Researcher: Two chains are in play. The target is an HNH nuclease domain-containing protein from Pseudomonadota, shown here perhaps as one domain of it: MYNSALNKYAEYLQEGFDSDIESDVEAIMEDGYASNTEKASLLKTRIGQGNFRQKLIALWGGCAVTGYKDTSMLVASHIKPWRASSNAERLDRFNGLLLLPTLDKAFDSGLISFDAAGKVLISPLLQEPGTLGVSPDMKVKLQAEHQEYMHFHREQVFRDT
The starting design is a minibinder of 86 residues: SGDDDAEELIDLLDELVDVIRDYDANEDDNDDDELEEYERLLEQIYQRMEEFRERNDDNPSLQRIARIILALIPTVIRQIRKRRRQ

The predicted pose of the binder on its target:
Amino acid sequence: MYNSALNKYAEYLQEGFDSDIESDVEAIMEDGYASNTEKASLLKTRIGQGNFRQKLIALWGGCAVTGYKDTSMLVASHIKPWRASSNAERLDRFNGLLLLPTLDKAFDSGLISFDAAGKVLISPLLQEPGTLGVSPDMKVKLQAEHQEYMHFHREQVFRDT
Amino acid sequence: SGDDDAEELIDLLDELVDVIRDYDANEDDNDDDELEEYERLLEQIYQRMEEFRERNDDNPSLQRIARIILALIPTVIRQIRKRRRQ
């Protein structure tokens, strides 16, 4: 039976931060409480997130908004949330932005999104956007393949009220 | 090509998850024919994972990750074999 510590570790693996894959794989295998099904599922999740991150680094080369290039400081962020995504969508490089952590948190929380032209949409609920480095001039360069994912984000995640 | 190799590993893991989950879900109801089929499927996945590892001898990270995952499969096979002897 799965316990809450393993659920929290699965959530950590889904967040897309840069981490040591070999250490994570070893930790999964050493867990005395995880069933074989849980271990296999966590391994799949961890390896899938590493693959997704590598594809986003190749596609974006840096932060999708600011251009910041040190990828160790960047988060691989799903546009359509991981829990709402199919297995194929979870691995699709066009279902992702590579973002600075503050922008990732705002995006994941629905406090920012992007329109079809790639211009930032700022929620009225985001307090002090300038202090967080969010400005109305911000944009991302979206390709056609991003558009359905970003539409989902605008309709289901973004908090316009 | 490195991205393609990681995707192949993920596909193999997806198959492994499906087999183990199905085996676990039917834990008390599996007959000898079903247990034999799970063992056969796991042996096939093991062989494909080993072939994957051999083809990727130039990627130490994938090599090491595959080797660690390969250790999981014999554990499940041993469980199946114990049940068949009962």
Where does the binder sit on the target?

Modeller: In the model, helix 1 and helix 3 of the binder lie against a mostly helical surface of the target. At its centre is the target's I47, touched by L9, I10, L13 and I65 of the binder. Further along, the binder's I68 and L72 meet the target's M29, and L72 also reaches N36 and A40. Charged pairs flank this greasy strip: the binder's E7 with the target's K55, and D14 with K44. Near the far end, the binder's D24 hydrogen-bonds to the target's T37, and Q79 to N36. The structures are computed, and so is every gain or loss in binding; none of it is measured.

Researcher: Start with one change on helix 1, R to L at position 21. It trades a long, charged side chain for a shorter, greasy one. How does the variant fare?

Modeller: It comes out far behind in the prediction, so the starting design remains the incumbent. R21 lies against the target's T37. With L21 the model no longer settles on a reliable pose, so there are no new contacts to compare. Leucine loses arginine's charge and reach, but one contact with T37 doesn't explain so large a drop.

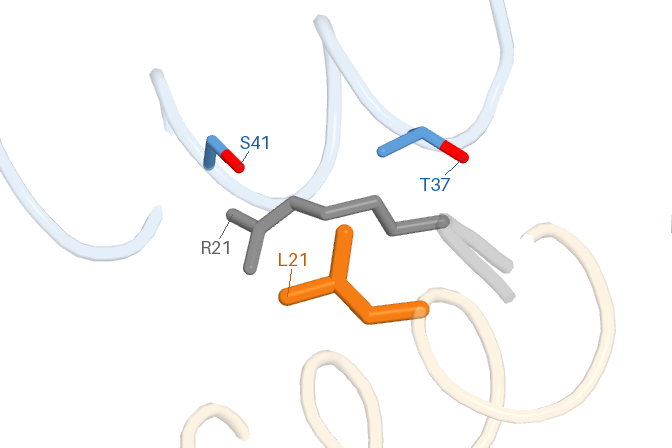
R to L at position 21, near the target's T37 and S41, with the old side chain in gray, the new one in orange and the target's residues in blue. In every panel, a dashed line is a polar contact in that particular model; a bond that most other predictions lack is treated as absent in the text.

Researcher: Next, four changes together: D to R at position 3, D to Y at position 14, R to L at position 21, and V to A at position 76. The first three are on helix 1, the last on helix 3. What happens?

Modeller: The predicted effect is strongly negative, and the incumbent stands. D14 pairs with the target's K44, while V76 rests on N36 and D3 makes only faint contact around N51, Q54 and K55. The variant's pose is too uncertain to show what replaces them. Tyrosine has no negative charge to offer K44, which probably hurts, but R21L is in the set too and no single change can be blamed.

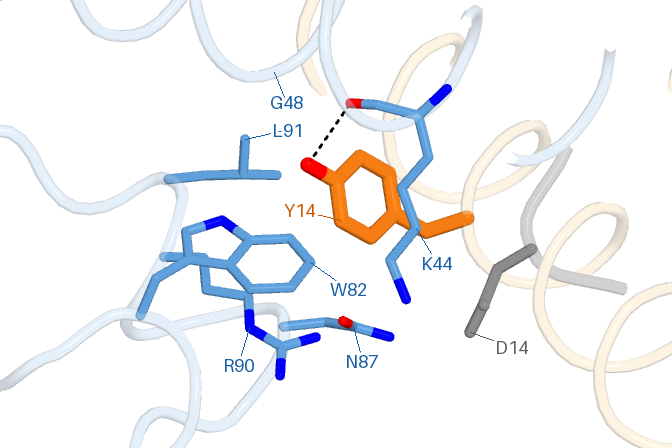
D to Y at position 14, shown with the target's K44, G48, W82, N87, R90 and L91.

Researcher: Another set of four: D to N at position 3, E to K at position 7, L to Q at position 9, and Q to A at position 79. Does the interface tolerate it?

Modeller: This variant is predicted to diminish binding by a large margin, so nothing carries forward. In the incumbent, E7 forms a salt bridge with the target's K55, L9 sits against I47, and Q79 hydrogen-bonds to N36. No trustworthy pose emerges after the changes. K7 would set a positive charge near the positive K55, a likely source of repulsion, though the other three changes may share the cost.

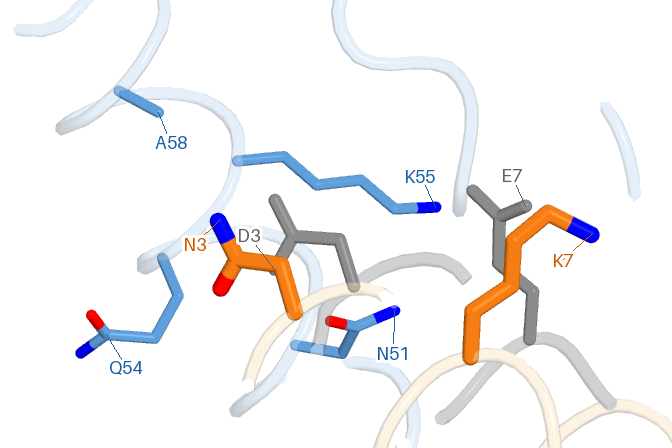
D to N at position 3 and E to K at position 7, near the target's N51, Q54, K55 and A58.

Researcher: Now a small one: A to V at position 6, on helix 1. Are two extra methyl groups worth anything?

Modeller: They are, according to the model: the variant ranks higher by a plain margin in predicted binding, and V6 joins the incumbent. Both the old and new side chains touch the target's N51. Elsewhere, the binder's S61 picks up a hydrogen bond to E22. Valine's larger greasy surface may help fill space here, though the listed contact at position 6 is unchanged.

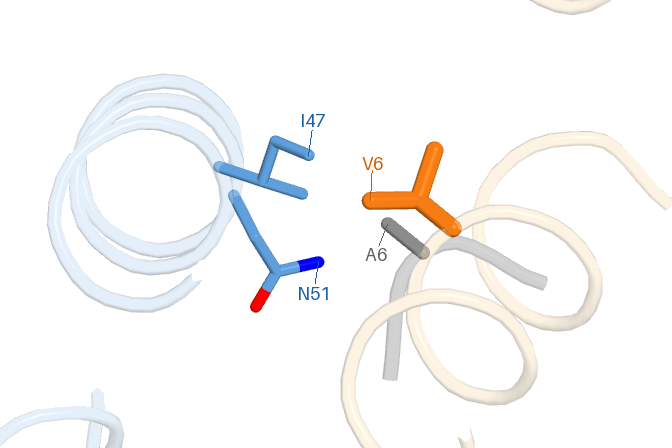
A to V at position 6, beside the target's I47 and N51.

Researcher: On helix 3, take R to P at position 64. What does proline do there?

Modeller: It sends the variant far down the predicted ranking, and R64 stays. The arginine lies along the target's E22 and forms a salt bridge with E26; P64 only grazes E22. The binder's L13 also loses L43, and S61 loses its hydrogen bond to E22. New contacts from D3 to N51 and from I65 to I47 don't make up for this. The likely reason is that proline has no positive charge to offer this acidic patch.

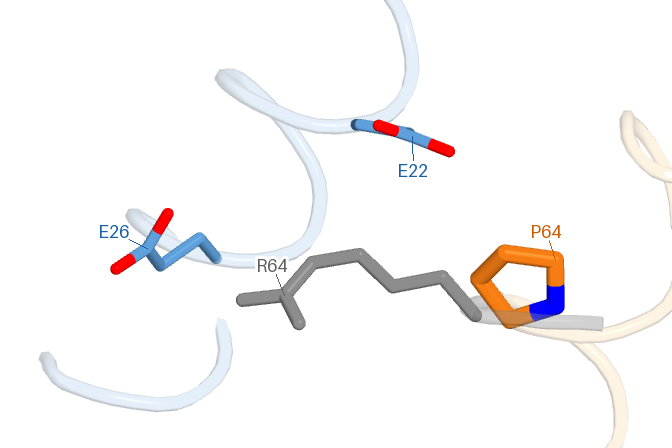
R to P at position 64, facing the target's E22 and E26.

Researcher: Two changes next, R to F at position 21 on helix 1 and I to K at position 68 on helix 3. Does either swap look bearable?

Modeller: Not as a pair: the prediction puts the variant far behind, and the incumbent is unchanged. I68 nestles against the target's V25 and M29, while R21 touches T37. The new pose is unreliable, so the fate of those contacts is unknown. A charged lysine is a poor match for greasy V25 and M29, which probably contributes, but F21 can't be cleared.

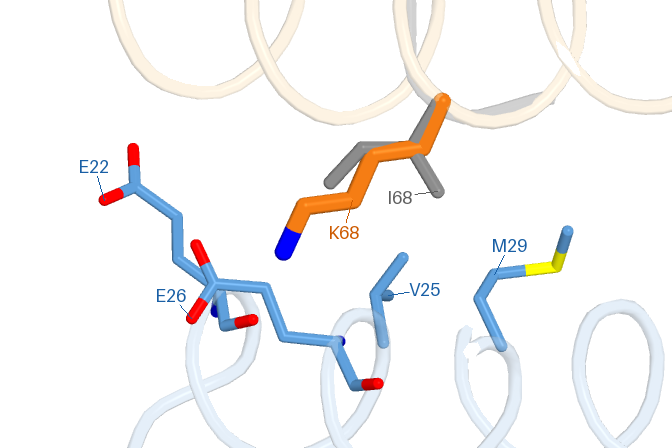
I to K at position 68, laid onto the earlier design's pose near the target's E22, V25, E26 and M29.

Researcher: What about the start of helix 3, with P to Y at position 60 and S to A at position 61?

Modeller: The pair is predicted to diminish binding severely, so both original residues stay. P60 has only a marginal contact with the target's E22, whereas S61 hydrogen-bonds to it. The model gives no dependable pose for the variant. Alanine's side chain can't form that hydrogen bond, a plausible part of the loss; the bulkier Y60 may matter as well, and the two aren't separated.

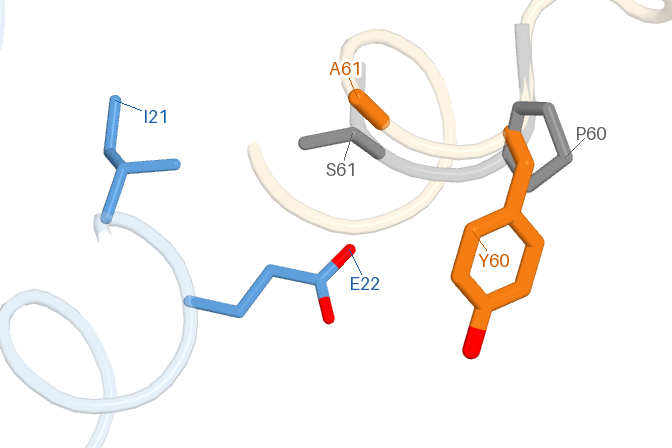
S to A at position 61 and P to Y at position 60, laid onto the earlier design's pose near the target's I21 and E22.

Researcher: Back to helix 1 for a single change, L to E at position 9. Can this spot take a charge?

Modeller: The prediction says no: the variant ranks far lower, and L9 is kept. Leucine sits against the target's I47, in the middle of the greasy strip. With E9 the pose becomes unreliable. Since this is the only change, the loss belongs to it, and the probable reason is that a negative charge finds no partner in an isoleucine side chain.

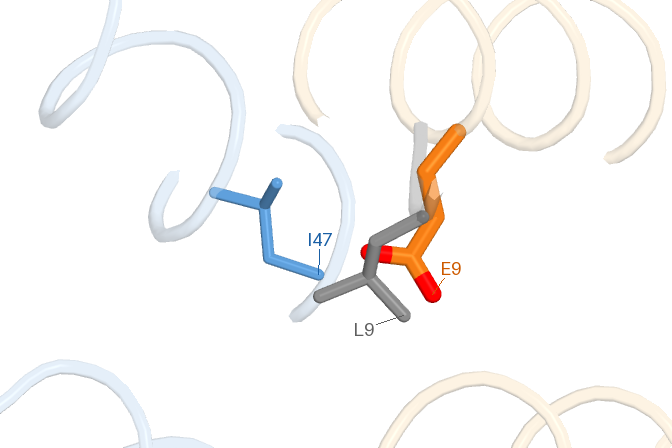
L to E at position 9, against the target's I47.

Researcher: Four changes on helix 1 come together: G to F at position 2, D to A at position 5, I to M at position 10, and D to E at position 24. What is the combined effect?

Modeller: The set is predicted to boost binding by a large margin and becomes the incumbent. G2 touches nothing steadily, but F2 reaches the target's E15, G16, F17 and N51. I10 meets I47, G48, N51 and L91; M10 keeps G48 and L91 and adds K44, W82, N87 and R90. A5 has no steady contact, just like D5, and E24 keeps the hydrogen bond to T37. The binder's D3 now pairs with K55 as E7 lets go of it, V6 moves from N51 to F17 and I47, and S61 loses E22. The new greasy surface at positions 2 and 10 is the likeliest source of the gain, but the four changes aren't tested apart.

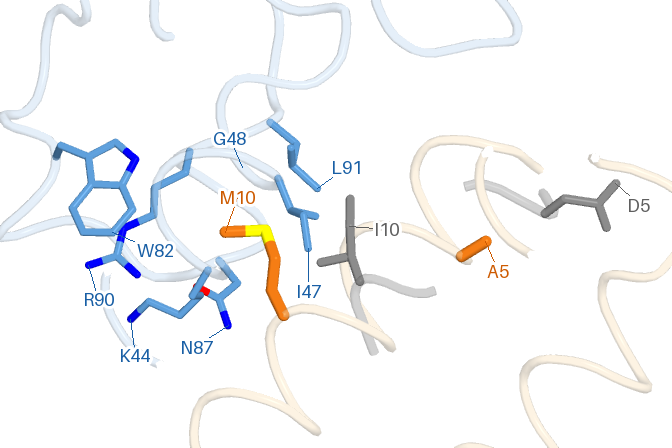
I to M at position 10 and D to A at position 5, with the target's K44, I47, G48, W82, N87, R90 and L91.

Researcher: If greasy surface helps, consider E to I at position 7, L to F at position 13, R to L at position 21, and I to V at position 68. Does that set add to it?

Modeller: No, it comes out plainly behind in the prediction, and the incumbent holds. The contacts look healthy: I7 adds the target's N87 and L91 to E7's A88, F13 adds I47 to L43 and K44, L21 still touches T37, and V68 still touches V25 and M29. The one listed loss is the binder's I20 letting go of N36. That hardly accounts for the result, and no single change can be singled out.

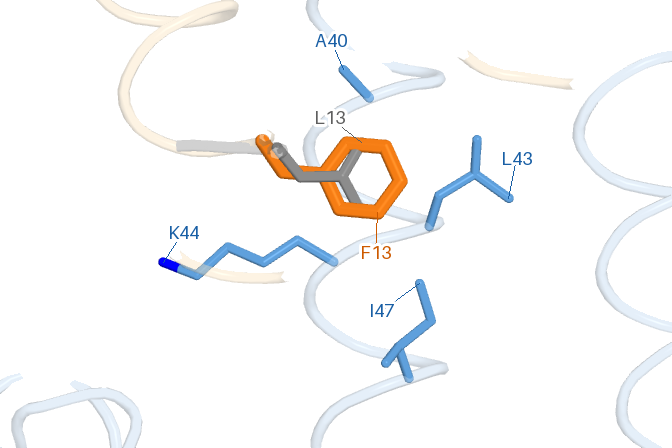
L to F at position 13, among the target's A40, L43, K44 and I47.

Researcher: Two more on helix 1: V to W at position 6 and E to S at position 24. Valine helps at position 6, so does a much larger ring do better?

Modeller: The predicted effect is strongly negative, and V6 and E24 remain. V6 touches the target's F17, I47 and L91; W6 shifts to I21, I47 and N51. Meanwhile the binder's F2 loses E15, G16 and F17, gaining only Q54. S24 keeps the hydrogen bond to T37. Tryptophan's bulk probably displaces F2, though S24 may also play some part.

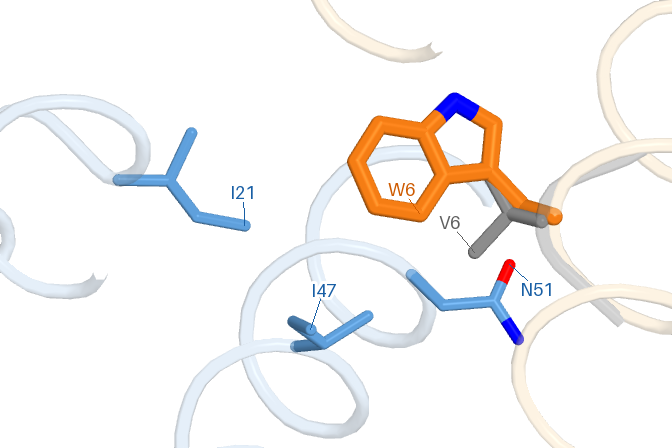
V to W at position 6, with the old binder laid onto the new pose, near the target's I21, I47 and N51.

Researcher: Now a change on each helix, V to E at position 17 and R to N at position 64. One adds a negative charge, the other removes a positive one. Which way does it go?

Modeller: Upward: the variant comes out plainly ahead in the prediction, and both changes carry forward. V17 touches the target's A40, and E17 touches A40 and S41. R64 has a salt bridge with E22 in this incumbent; N64 replaces it with a hydrogen bond to the same residue. Polar side chains seem to suit both spots, perhaps because S41 and E22 are polar themselves. How the gain divides between the two is unknown.

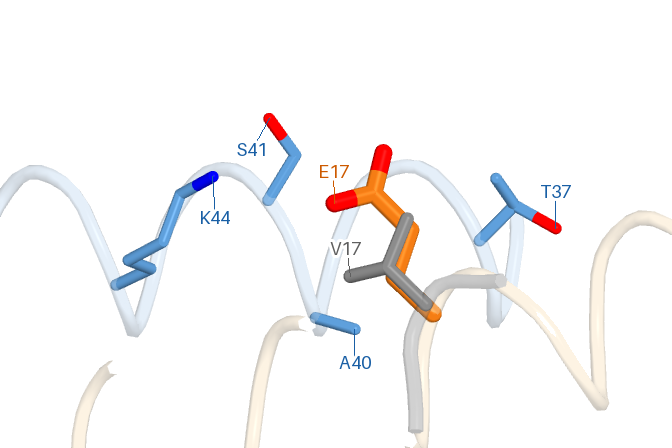
V to E at position 17, close to the target's T37, A40, S41 and K44.

Researcher: Position 7 again, but alone: E to L. Does the added grease pay here?

Modeller: The prediction shows practically no difference, so the incumbent keeps E7. The glutamate touches the target's A88, and L7 adds N87 and L91. Small shifts elsewhere go both ways: the binder's V6 gains N51 and I68 gains M29, while F2 loses N51 and I65 loses E22. The local gain may simply be offset by those losses.

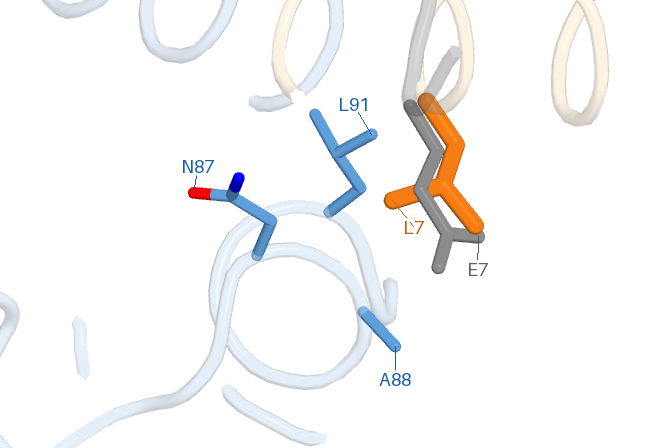
E to L at position 7, near the target's N87, A88 and L91.

Researcher: A trim on helix 3, then: I to V at position 69. Does one lost methylene group matter?

Modeller: Hardly at all; the variant is predicted to bind about as well as the incumbent, which keeps I69. Isoleucine touches the target's L43 and I47, while V69 keeps only L43. Valine is slightly smaller but just as greasy, which probably explains the tolerance.

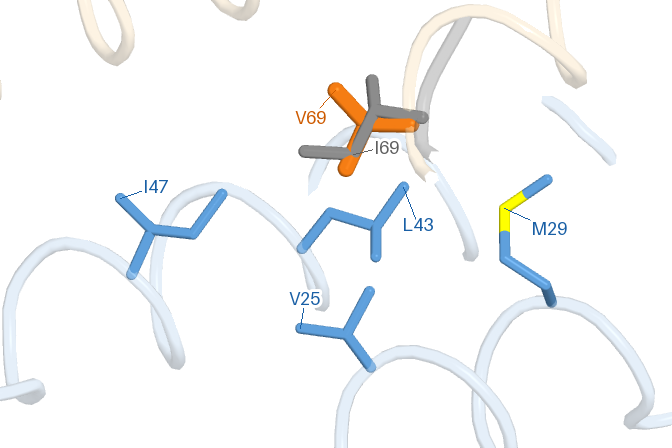
I to V at position 69, near the target's V25, M29, L43 and I47.

Researcher: And D to N at position 11, on helix 1, which removes a charge but keeps the size?

Modeller: Again the prediction is level, and D11 stays. Both side chains hydrogen-bond to the target's N87. N87 is uncharged, so the negative charge at position 11 probably adds little.

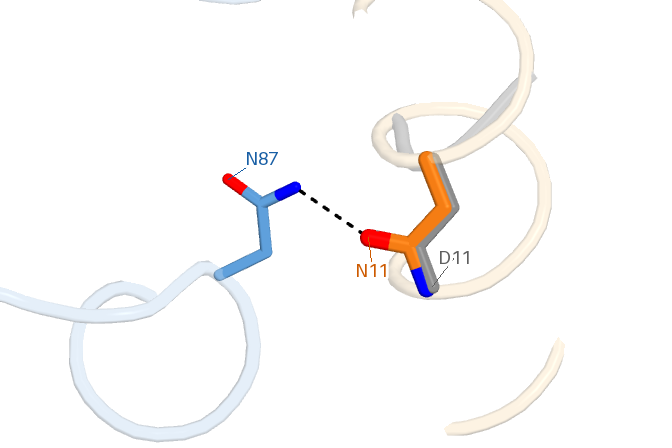
D to N at position 11, facing the target's N87.

Researcher: Four changes across both helices: F to I at position 2, E to A at position 24, L to Q at position 72, and V to Y at position 76. How does this variant rank?

Modeller: Far lower in the prediction, so the incumbent is untouched. F2 touches the target's E15, G16, F17 and N51, but I2 keeps only E15. A24 loses the hydrogen bond to T37. Q72 holds on to M29 but gives up N36, K39 and A40, while Y76 still meets N36. A new hydrogen bond from the binder's N59 to the backbone of E15 doesn't rescue it. Isoleucine's smaller, non-aromatic side chain probably covers less of the target, but the losses at 24 and 72 are tangled up with it.

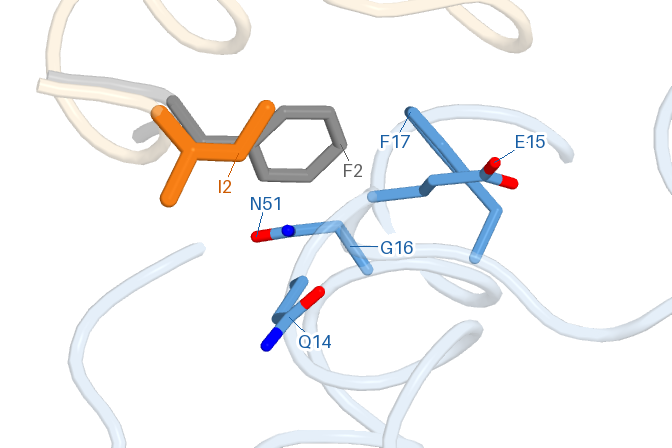
F to I at position 2, near the target's Q14, E15, G16, F17 and N51.

Researcher: Which design stands at the end, and how does it differ from the start?

Modeller: The best is the variant with V17E and N64, built on the earlier gains. It carries F2, A5, V6, M10, E17, E24 and N64, and is predicted to bind far better than the starting design. Its sequence: SFDDAVEELMDLLDELEDVIRDYEANEDDNDDDELEEYERLLEQIYQRMEEFRERNDDNPSLQNIARIILALIPTVIRQIRKRRRQ

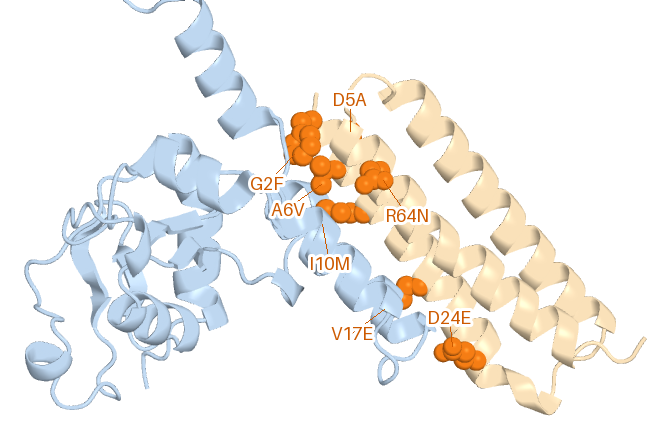
The whole final complex, with the target in pale blue, the binder in pale orange, and the side chains that differ from the start as orange spheres.

Researcher: What, then, does this target want from a binder?

Modeller: The predictions favor a greasy core with polar contacts around it. On helix 1, position 9 needs a greasy side chain against the target's I47: glutamate alone is very costly. Position 6 favors valine over alanine, while tryptophan appears only in a losing pair. Phenylalanine at 2 and methionine at 10 make broad contact, though their gain arrives with two other changes.

On helix 3, positions 65, 68, 69 and 72 supply the greasy contacts. Valine serves as well as isoleucine at 69; lysine at 68 and glutamine at 72 occur only in losing sets, so the case against them is suggestive.

Around that core, acids at 3 and 14 pair with the target's K55 and K44, and glutamate at 24 reaches T37. Position 11 accepts D or N, and position 7 accepts E or L. Position 64 suits asparagine, with proline clearly one to avoid. Arginine at 21 is best kept: leucine alone is very costly in the starting design, for reasons the contacts leave open.

The wider caution is that more contact isn't always better. The set with I7 and F13 touches more of the target at both positions, yet is still predicted to bind less well.